The target is a bacterial GIY-YIG domain-containing protein, possibly just one domain of it: MFYIYVLESLKNDSLYIGWTTDLKKRLQEHNQGLNLSTKRHKPWKLIYYEACLNKKDAARREKWLKSTHGWRMFKARIREYVHEKSKDLNRNSTTG

The starting design was a 64-residue minibinder: QVFEYYSLYIAVWPNDDGSFRVEVRDAVYSPDDDDFPEEYLLEAKTAKSEEELEKFLEKYEKLV

The two are predicted to dock like this:
Amino acid sequence: MFYIYVLESLKNDSLYIGWTTDLKKRLQEHNQGLNLSTKRHKPWKLIYYEACLNKKDAARREKWLKSTHGWRMFKARIREYVHEKSKDLNRNSTTG
Amino acid sequence: QVFEYYSLYIAVWPNDDGSFRVEVRDAVYSPDDDDFPEEYLLEAKTAKSEEELEKFLEKYEKLV
Repeated sequence: MFYIYVLESLKNDSLYIGWTTDLKKRLQEHNQGLNLSTKRHKPWKLIYYEACLNKKDAARREKWLKSTHGWRMFKARIREYVHEKSKDLNRNSTTG
Repeated sequence: QVFEYYSLYIAVWPNDDGSFRVEVRDAVYSPDDDDFPEEYLLEAKTAKSEEELEKFLEKYEKLV
């Protein structure tokens, strides 16, 4: 299974998008400082990921996310969802 | 022209209480506009723990 994941730096609000076939190992590497692109702003929090069943679909999704339009749309969706969750909404119905 | 949907994916959002919102989604790309896929929410559930989340992911991995 292919993963596209989004990290948010706990030091600043920077975002990192990556892809991997082993999400747990990759997250450990980022927070252990083993990736030069993410070492300076560790620790990192996993805020979102997508599990793609098909390798071709994962590659298409990554290409879209790296495009100017795809990145902008994706970032707006992530920001809106995270903001909504952090509003301390009082929900005692079907979601836990 | 007939286009097939090949971009089934599972979106996961960690919640503050340690649970996870899990969404089964389909992203439909058109030949004229690969930059703006239409996305459809097929199913949404809350996984109460990381163990429950892993079971969901394994279930869908077997559907390949």

The site centred on a target strand running from Lys45 to Cys52. The binder's first strand paired with it, Ile10 and Val12 forming backbone hydrogen bonds to target Ala51 and Tyr49. Nearby target helices offered a nonpolar patch around Ile78 and Tyr81, occupied by binder Trp13, and a largely basic surface including Asp57, Arg60, Arg61, Trp64, His69 and Arg77. The binder's helix reached target Met1, Lys24 and Leu53.

Every structure here was computed, and every statement about binding was inferred from those models rather than measured. Each variant was compared with its parent, the best design up to that point.

The first variant combined Glu4Asp and Leu57Phe, and it came out ahead in the prediction. In the binder's helix, Leu57 had only grazed the target, whereas phenylalanine rested against target Met1, Tyr49 and Ala51. Loop position 4 made no lasting contact in either form. Better filling of a nonpolar patch is a plausible explanation, although the replacements were not tested separately. Both were carried forward.

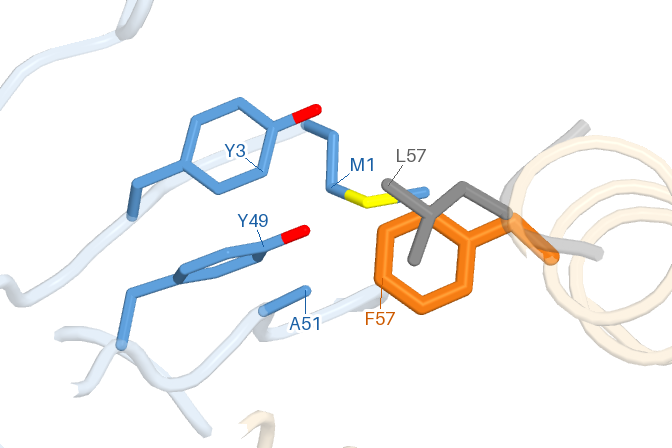
Leu57Phe beside target Met1, Tyr3, Tyr49 and Ala51, with the old side chain in gray, the new one in orange and target residues in blue. Each close-up shows one of several predicted models, with close polar atoms joined by dashes; only those that persist from model to model count as bonds in the text.

Tyr5Lys with Phe57Ile left predicted binding about the same, and the parent was kept. Lysine gave up the tyrosine's contact with target Arg60, while isoleucine held on to target Met1 but not Tyr49 or Ala51. The contacts do not explain why these losses cost so little.

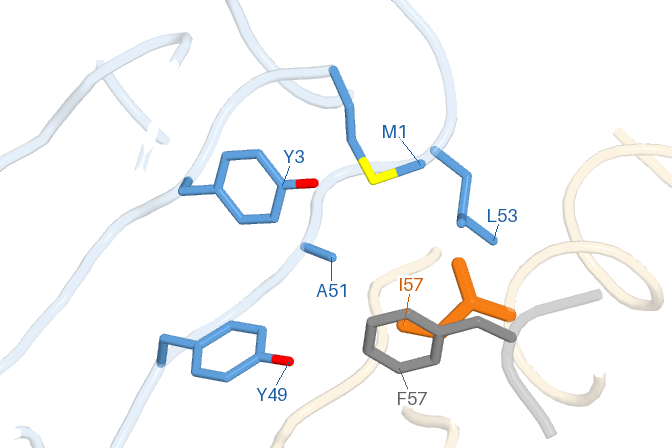
Phe57Ile with target Met1, Tyr3, Tyr49, Ala51 and Leu53.

Asn15Trp and Phe36Tyr together made no appreciable difference to the prediction and were not retained. The tryptophan, on the binder's first strand, merely brushed target Lys85. On the third strand, the ring at position 36 moved from target His69 to Met73, apparently trading one contact for a comparable one.

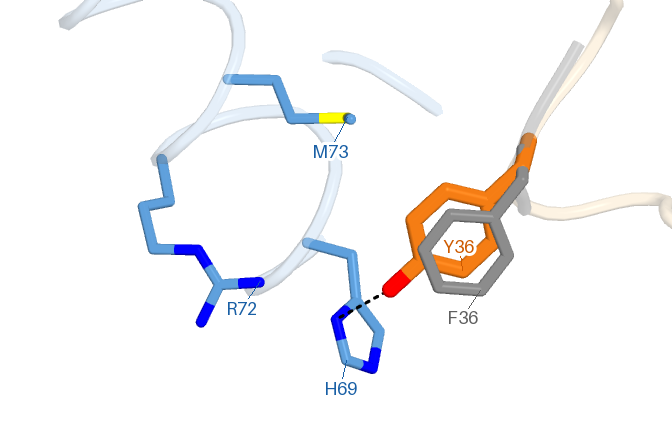
Phe36Tyr near target His69, Arg72 and Met73.

A variant carrying Tyr5Arg and Leu8Glu finished level with the parent in the prediction and was set aside. Arginine made only glancing contact with target Arg60, where tyrosine had packed. Binder position 8 exchanged a backbone hydrogen bond to target Asp57 for a light touch. Neither new charge found a salt-bridge partner on the target.

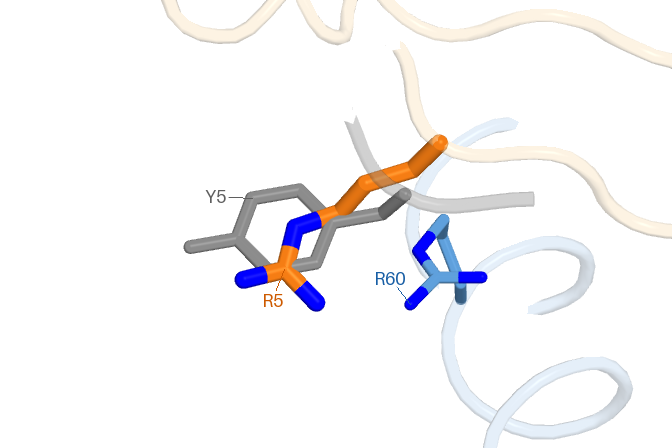
Tyr5Arg next to target Arg60.

Tyr9Phe, Glu58Ala and Tyr60Trp were jointly expected to neither help nor hurt, so the parent stood. Without its hydroxyl, binder residue 9 lost a hydrogen bond to target Arg61, but its ring still lay against that residue and target Glu50. In the binder's helix, position 58 remained out of steady contact, and either ring at position 60 just skimmed target Leu53.

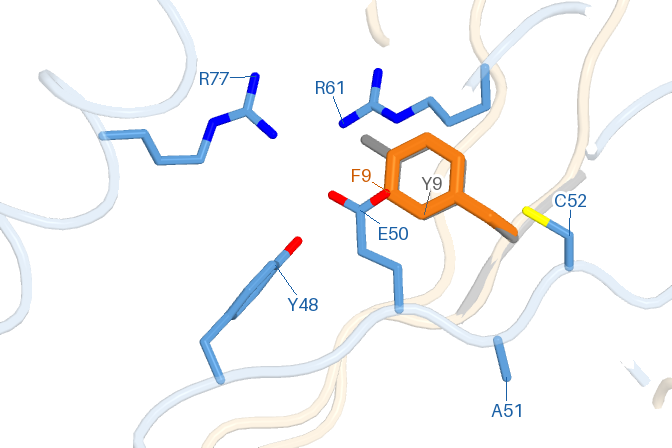
Tyr9Phe among target Tyr48, Glu50, Cys52, Arg61 and Arg77.

With Ser7Asp and Tyr9Trp, predicted binding was weaker, and both were dropped. Binder Ser7 had hydrogen-bonded to the backbone of target Asp57. Aspartate lost that bond and placed a negative charge beside the target's, although it also reached target Arg60. Tryptophan added contact with target Cys52 but lacked the hydrogen bond to Arg61. Charge repulsion, the bulkier ring or both may have been responsible.

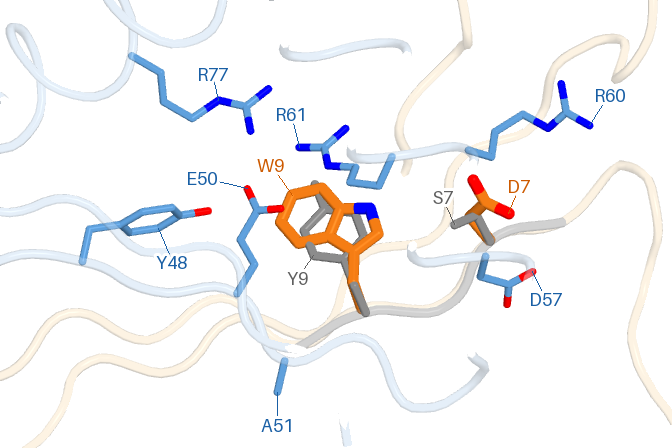
Ser7Asp and Tyr9Trp with target residues including Glu50, Asp57, Arg60 and Arg61.

The next variant carried Ile10Val, Pro37Leu and Glu61Lys, a set expected to enhance affinity. Valine preserved the backbone pairing with target Ala51, leucine gave up the proline's contact with target Trp64, and lysine lay along target Met1 as well as Leu53. Elsewhere, binder Phe36 settled against target Arg60 and Arg61, and binder Ser7 gained a hydrogen bond to target Asp57, while binder Tyr5 left Arg60. Removing the proline may have let the third strand adjust, but no replacement was isolated. This variant became the parent.

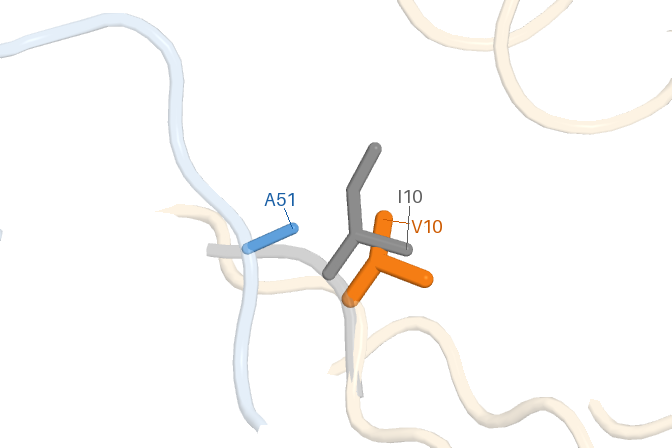
Ile10Val opposite target Ala51.

Glu50Met plus Phe57Ala came out behind in the prediction and went no further. The binder's helix lost both the salt bridge from its Glu50 to target Lys24 and the ring that had covered target Met1, Tyr49 and Ala51. Neither new side chain made a lasting contact, which suggests a more loosely anchored helix.

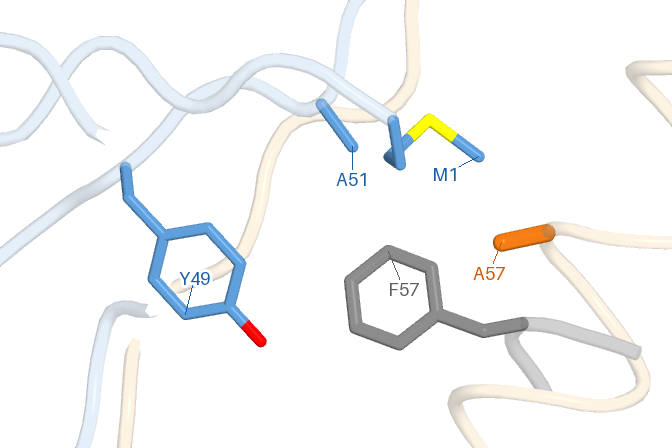
Phe57Ala facing target Met1, Tyr49 and Ala51.

Asp16Ile and Tyr29Phe made predicted binding much weaker and were discarded. In a binder loop, Asp16 had formed a salt bridge with target Lys45, whereas isoleucine only grazed target Lys85. Phenylalanine at 29 stayed on target Arg60 and added Trp64, but binder Phe36 moved off target Arg60 and Arg61 and met Met73. The lost charge pair and this rearrangement could each have contributed.

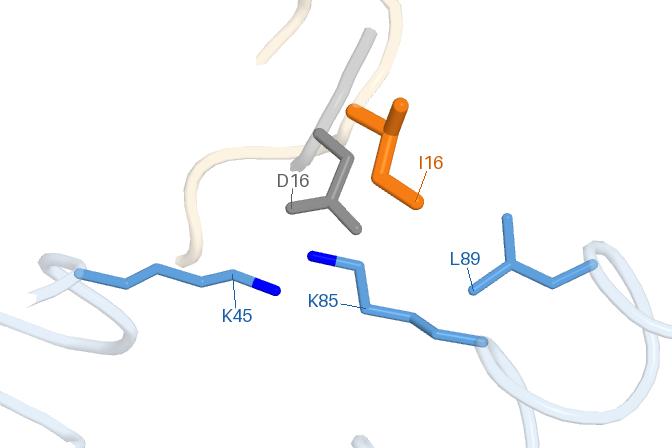
Asp16Ile with target Lys45, Lys85 and Leu89.

The combination of Arg25Lys, Phe36Asp and Lys61Arg was expected to hurt, leaving the parent in place. Lysine at 25 replaced a close approach to the like-charged target Arg77 with a hydrogen bond to target Tyr81. However, aspartate at 36 lost the ring's contacts with target Arg60, Arg61 and Trp64, and arginine at 61 scarcely reached target Met1 and Leu53. Nearby arginines do not guarantee an acid a salt bridge, and their flat ends can suit an aromatic ring well.

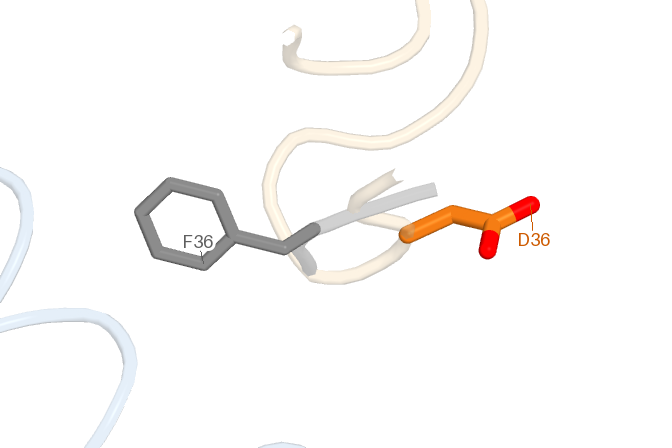
Phe36Asp, with the old binder laid onto the new pose and no target residue close enough to be drawn.

Phe36Glu with Phe57Trp was expected to reduce affinity and was not kept. Despite its longer reach, glutamate also found no steady partner. Tryptophan retained target Met1 and Ala51 but lost Tyr49, and the salt bridge from binder Asp34 to target Lys63 disappeared. Both acids at position 36 had now lost the same packing, which points to a preference for a ring there.

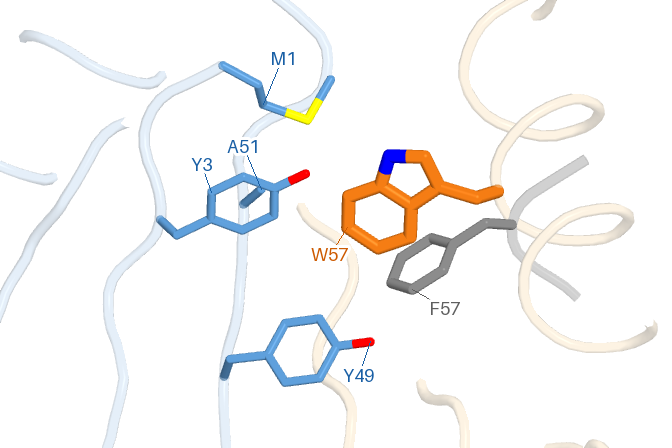
Phe57Trp beside target Met1, Tyr3, Tyr49 and Ala51.

A variant with Asp35Glu, Phe36Tyr and Leu53Phe fell behind in the prediction, so the parent remained. Glutamate kept the hydrogen bond to target His69 but lost the one to Trp64, perhaps because the shorter acid fitted better. Tyrosine touched target Arg61 and Trp64 but no longer Arg60, and binder position 53 still only brushed target Tyr49. Phe36Tyr had been tolerated in an earlier parent, so its share of the cost is uncertain.

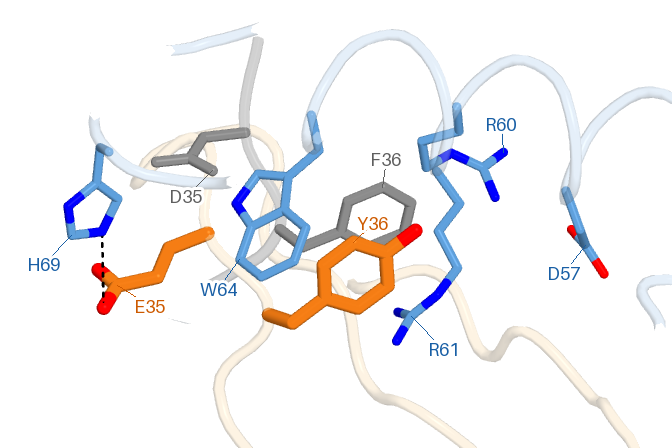
Asp35Glu and Phe36Tyr among target Asp57, Arg60, Arg61, Trp64 and His69.

Ser7Ala and Tyr9Phe gave stronger predicted binding. Each removed a hydroxyl and a hydrogen bond to target Asp57, yet both side chains stayed against that residue. Phenylalanine also kept target Cys52 and Arg61 and added target Glu50. A hydroxyl must shed water to enter an interface, and these bonds may not have repaid that cost. Tyr9Phe had earlier belonged to a neutral variant, so the gain may depend on Ala7 or on the changed surroundings. Both replacements joined the parent.

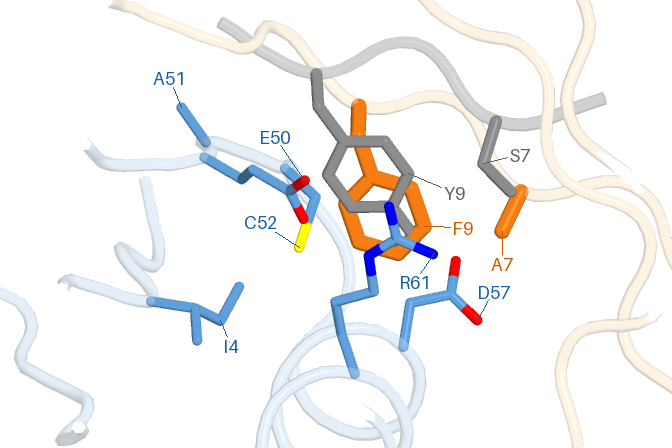
Ser7Ala and Tyr9Phe with target Ile4, Glu50, Ala51, Cys52, Asp57 and Arg61.

Pro14Val paired with Tyr29Asn came out far behind in the prediction and was abandoned. Valine maintained contact with target Leu46 and Ile47 and added a backbone hydrogen bond to Ile47, as its free amide allows. The small asparagine, however, lost touch with target Arg60. Losing the ring at 29, the proline's rigidity or both probably outweighed the new bond.

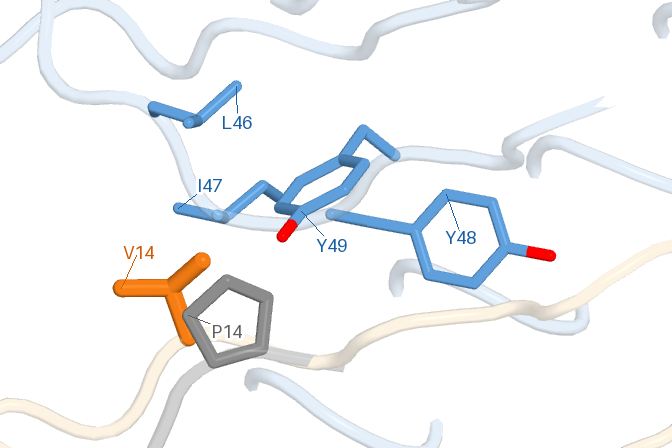
Pro14Val along target Leu46, Ile47, Tyr48 and Tyr49.

Ala11Leu, Pro14Ser and Tyr29Met were together expected to reduce affinity sharply, and none was kept. Leucine reached target Glu50 as well as Tyr48, serine hydrogen-bonded to the target backbone at Leu46 and Ile47, and methionine still lay on target Arg60. Against that, the proline's packing was gone, as was the bond from binder Asp35 to target Trp64. The contacts hardly explain so large a drop, though binder Pro14 and Tyr29 had again both been replaced.

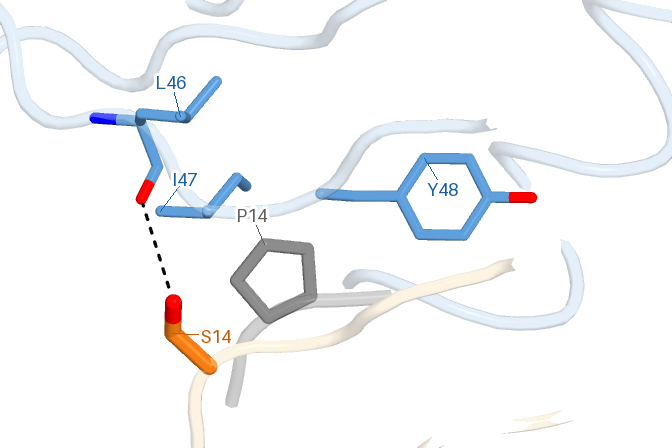
Pro14Ser beside target Leu46, Ile47 and Tyr48.

For Val12Tyr with Phe57Trp, predicted binding was far weaker, and the parent was unchanged. Tyrosine preserved the backbone bond and packing with target Tyr49, but tryptophan kept only target Met1. The binder's helix also lost its salt bridge to target Lys24 and the contact between its Tyr60 and target Leu53. Both original side chains had touched Tyr49, so enlarging them together may have crowded the helix away.

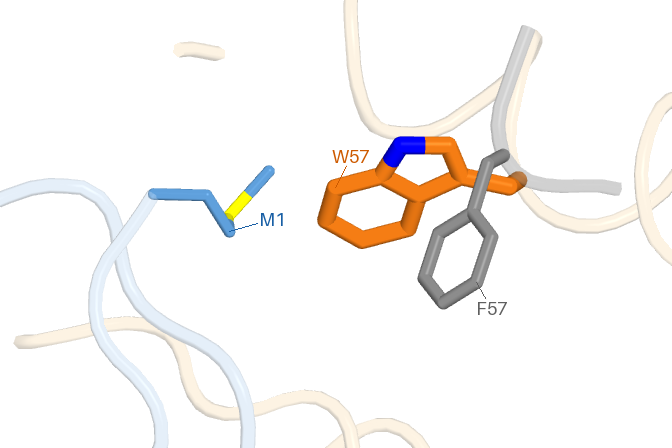
Phe57Trp near target Met1, with the old binder laid onto the new pose.

Tyr60Trp and Val64Asn, near the binder's C-terminus, were expected to help and were carried forward. Tryptophan covered target Met1 and Leu53 as tyrosine had, while asparagine touched Leu53 more lightly than valine. A broader ring and a more polar chain end might suit this edge, but the contacts show no clear cause, and Tyr60Trp had previously appeared in a variant with no predicted gain.

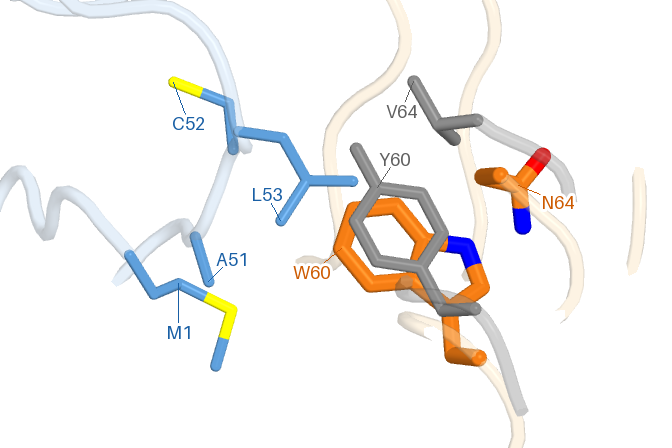
Tyr60Trp and Val64Asn with target Met1, Ala51, Cys52 and Leu53.

Asn15His with Tyr29Glu was expected to hurt greatly and was not adopted. Histidine kept the hydrogen bond to target Tyr81, and glutamate even formed a salt bridge with target Arg60. Meanwhile, binder Tyr5 lost its hydrogen bonds to target Asp57 and Arg60, and binder Phe9 left target Cys52. The charge pair apparently could not substitute for the tyrosine and the contacts around it.

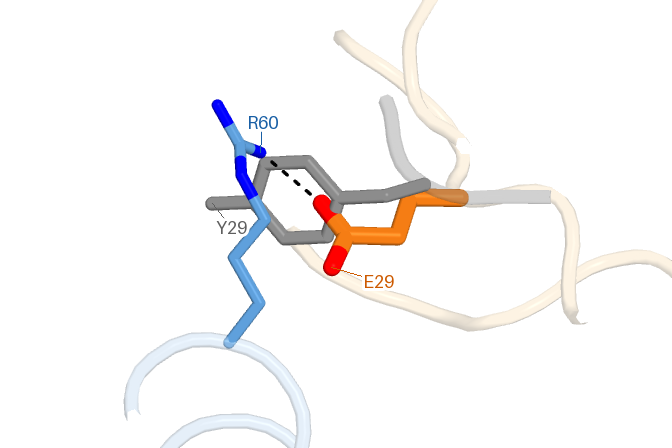
Tyr29Glu next to target Arg60.

The best design overall carried Glu4Asp, Ser7Ala, Tyr9Phe, Ile10Val, Pro37Leu, Leu57Phe, Tyr60Trp, Glu61Lys and Val64Asn. It came out far ahead of the starting design in the prediction, with a confidently modelled interface.

Its sequence was: QVFDYYALFVAVWPNDDGSFRVEVRDAVYSPDDDDFLEEYLLEAKTAKSEEELEKFFEKWKKLN

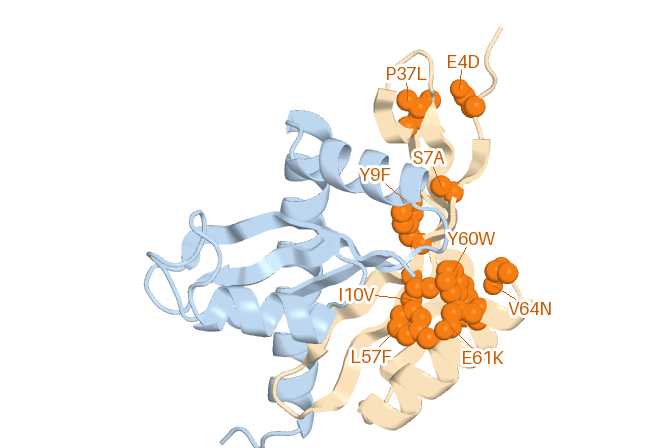
The whole final complex, with the target in pale blue, the binder in pale orange and side chains that differ from the start as orange spheres.

Against this target, the predictions favored a paired strand with compact side chains: binder Val10 and Val12 bonded to the backbone of target Ala51 and Tyr49, and Pro14 rested on target Leu46 and Ile47. Binder Trp13, never varied, lay among target Tyr48, Phe74, Arg77, Ile78 and Tyr81. Around target Asp57, Arg60 and Arg61, they favored a small nonpolar residue at binder position 7 and aromatic rings at 9, 29 and 36. In the helix, binder Phe57, Trp60 and Lys61 together covered target Met1, Tyr49, Ala51 and Leu53. Acids had specific partners, with binder Asp16, Asp34 and Glu50 meeting target Lys45, Lys63 and Lys24, binder Glu23 and Glu39 meeting target Arg77, and binder Asp35 bonding to target Trp64 and His69.

The predictions disfavored variants with acids at binder positions 7, 29 or 36, alanine or tryptophan at 57, a bulky ring at 12, or the loss of Pro14 or Asp16. Every variant that replaced binder Tyr29 fell far behind. Because replacements always came in groups, these preferences are inferences, best supported where the same pattern recurred.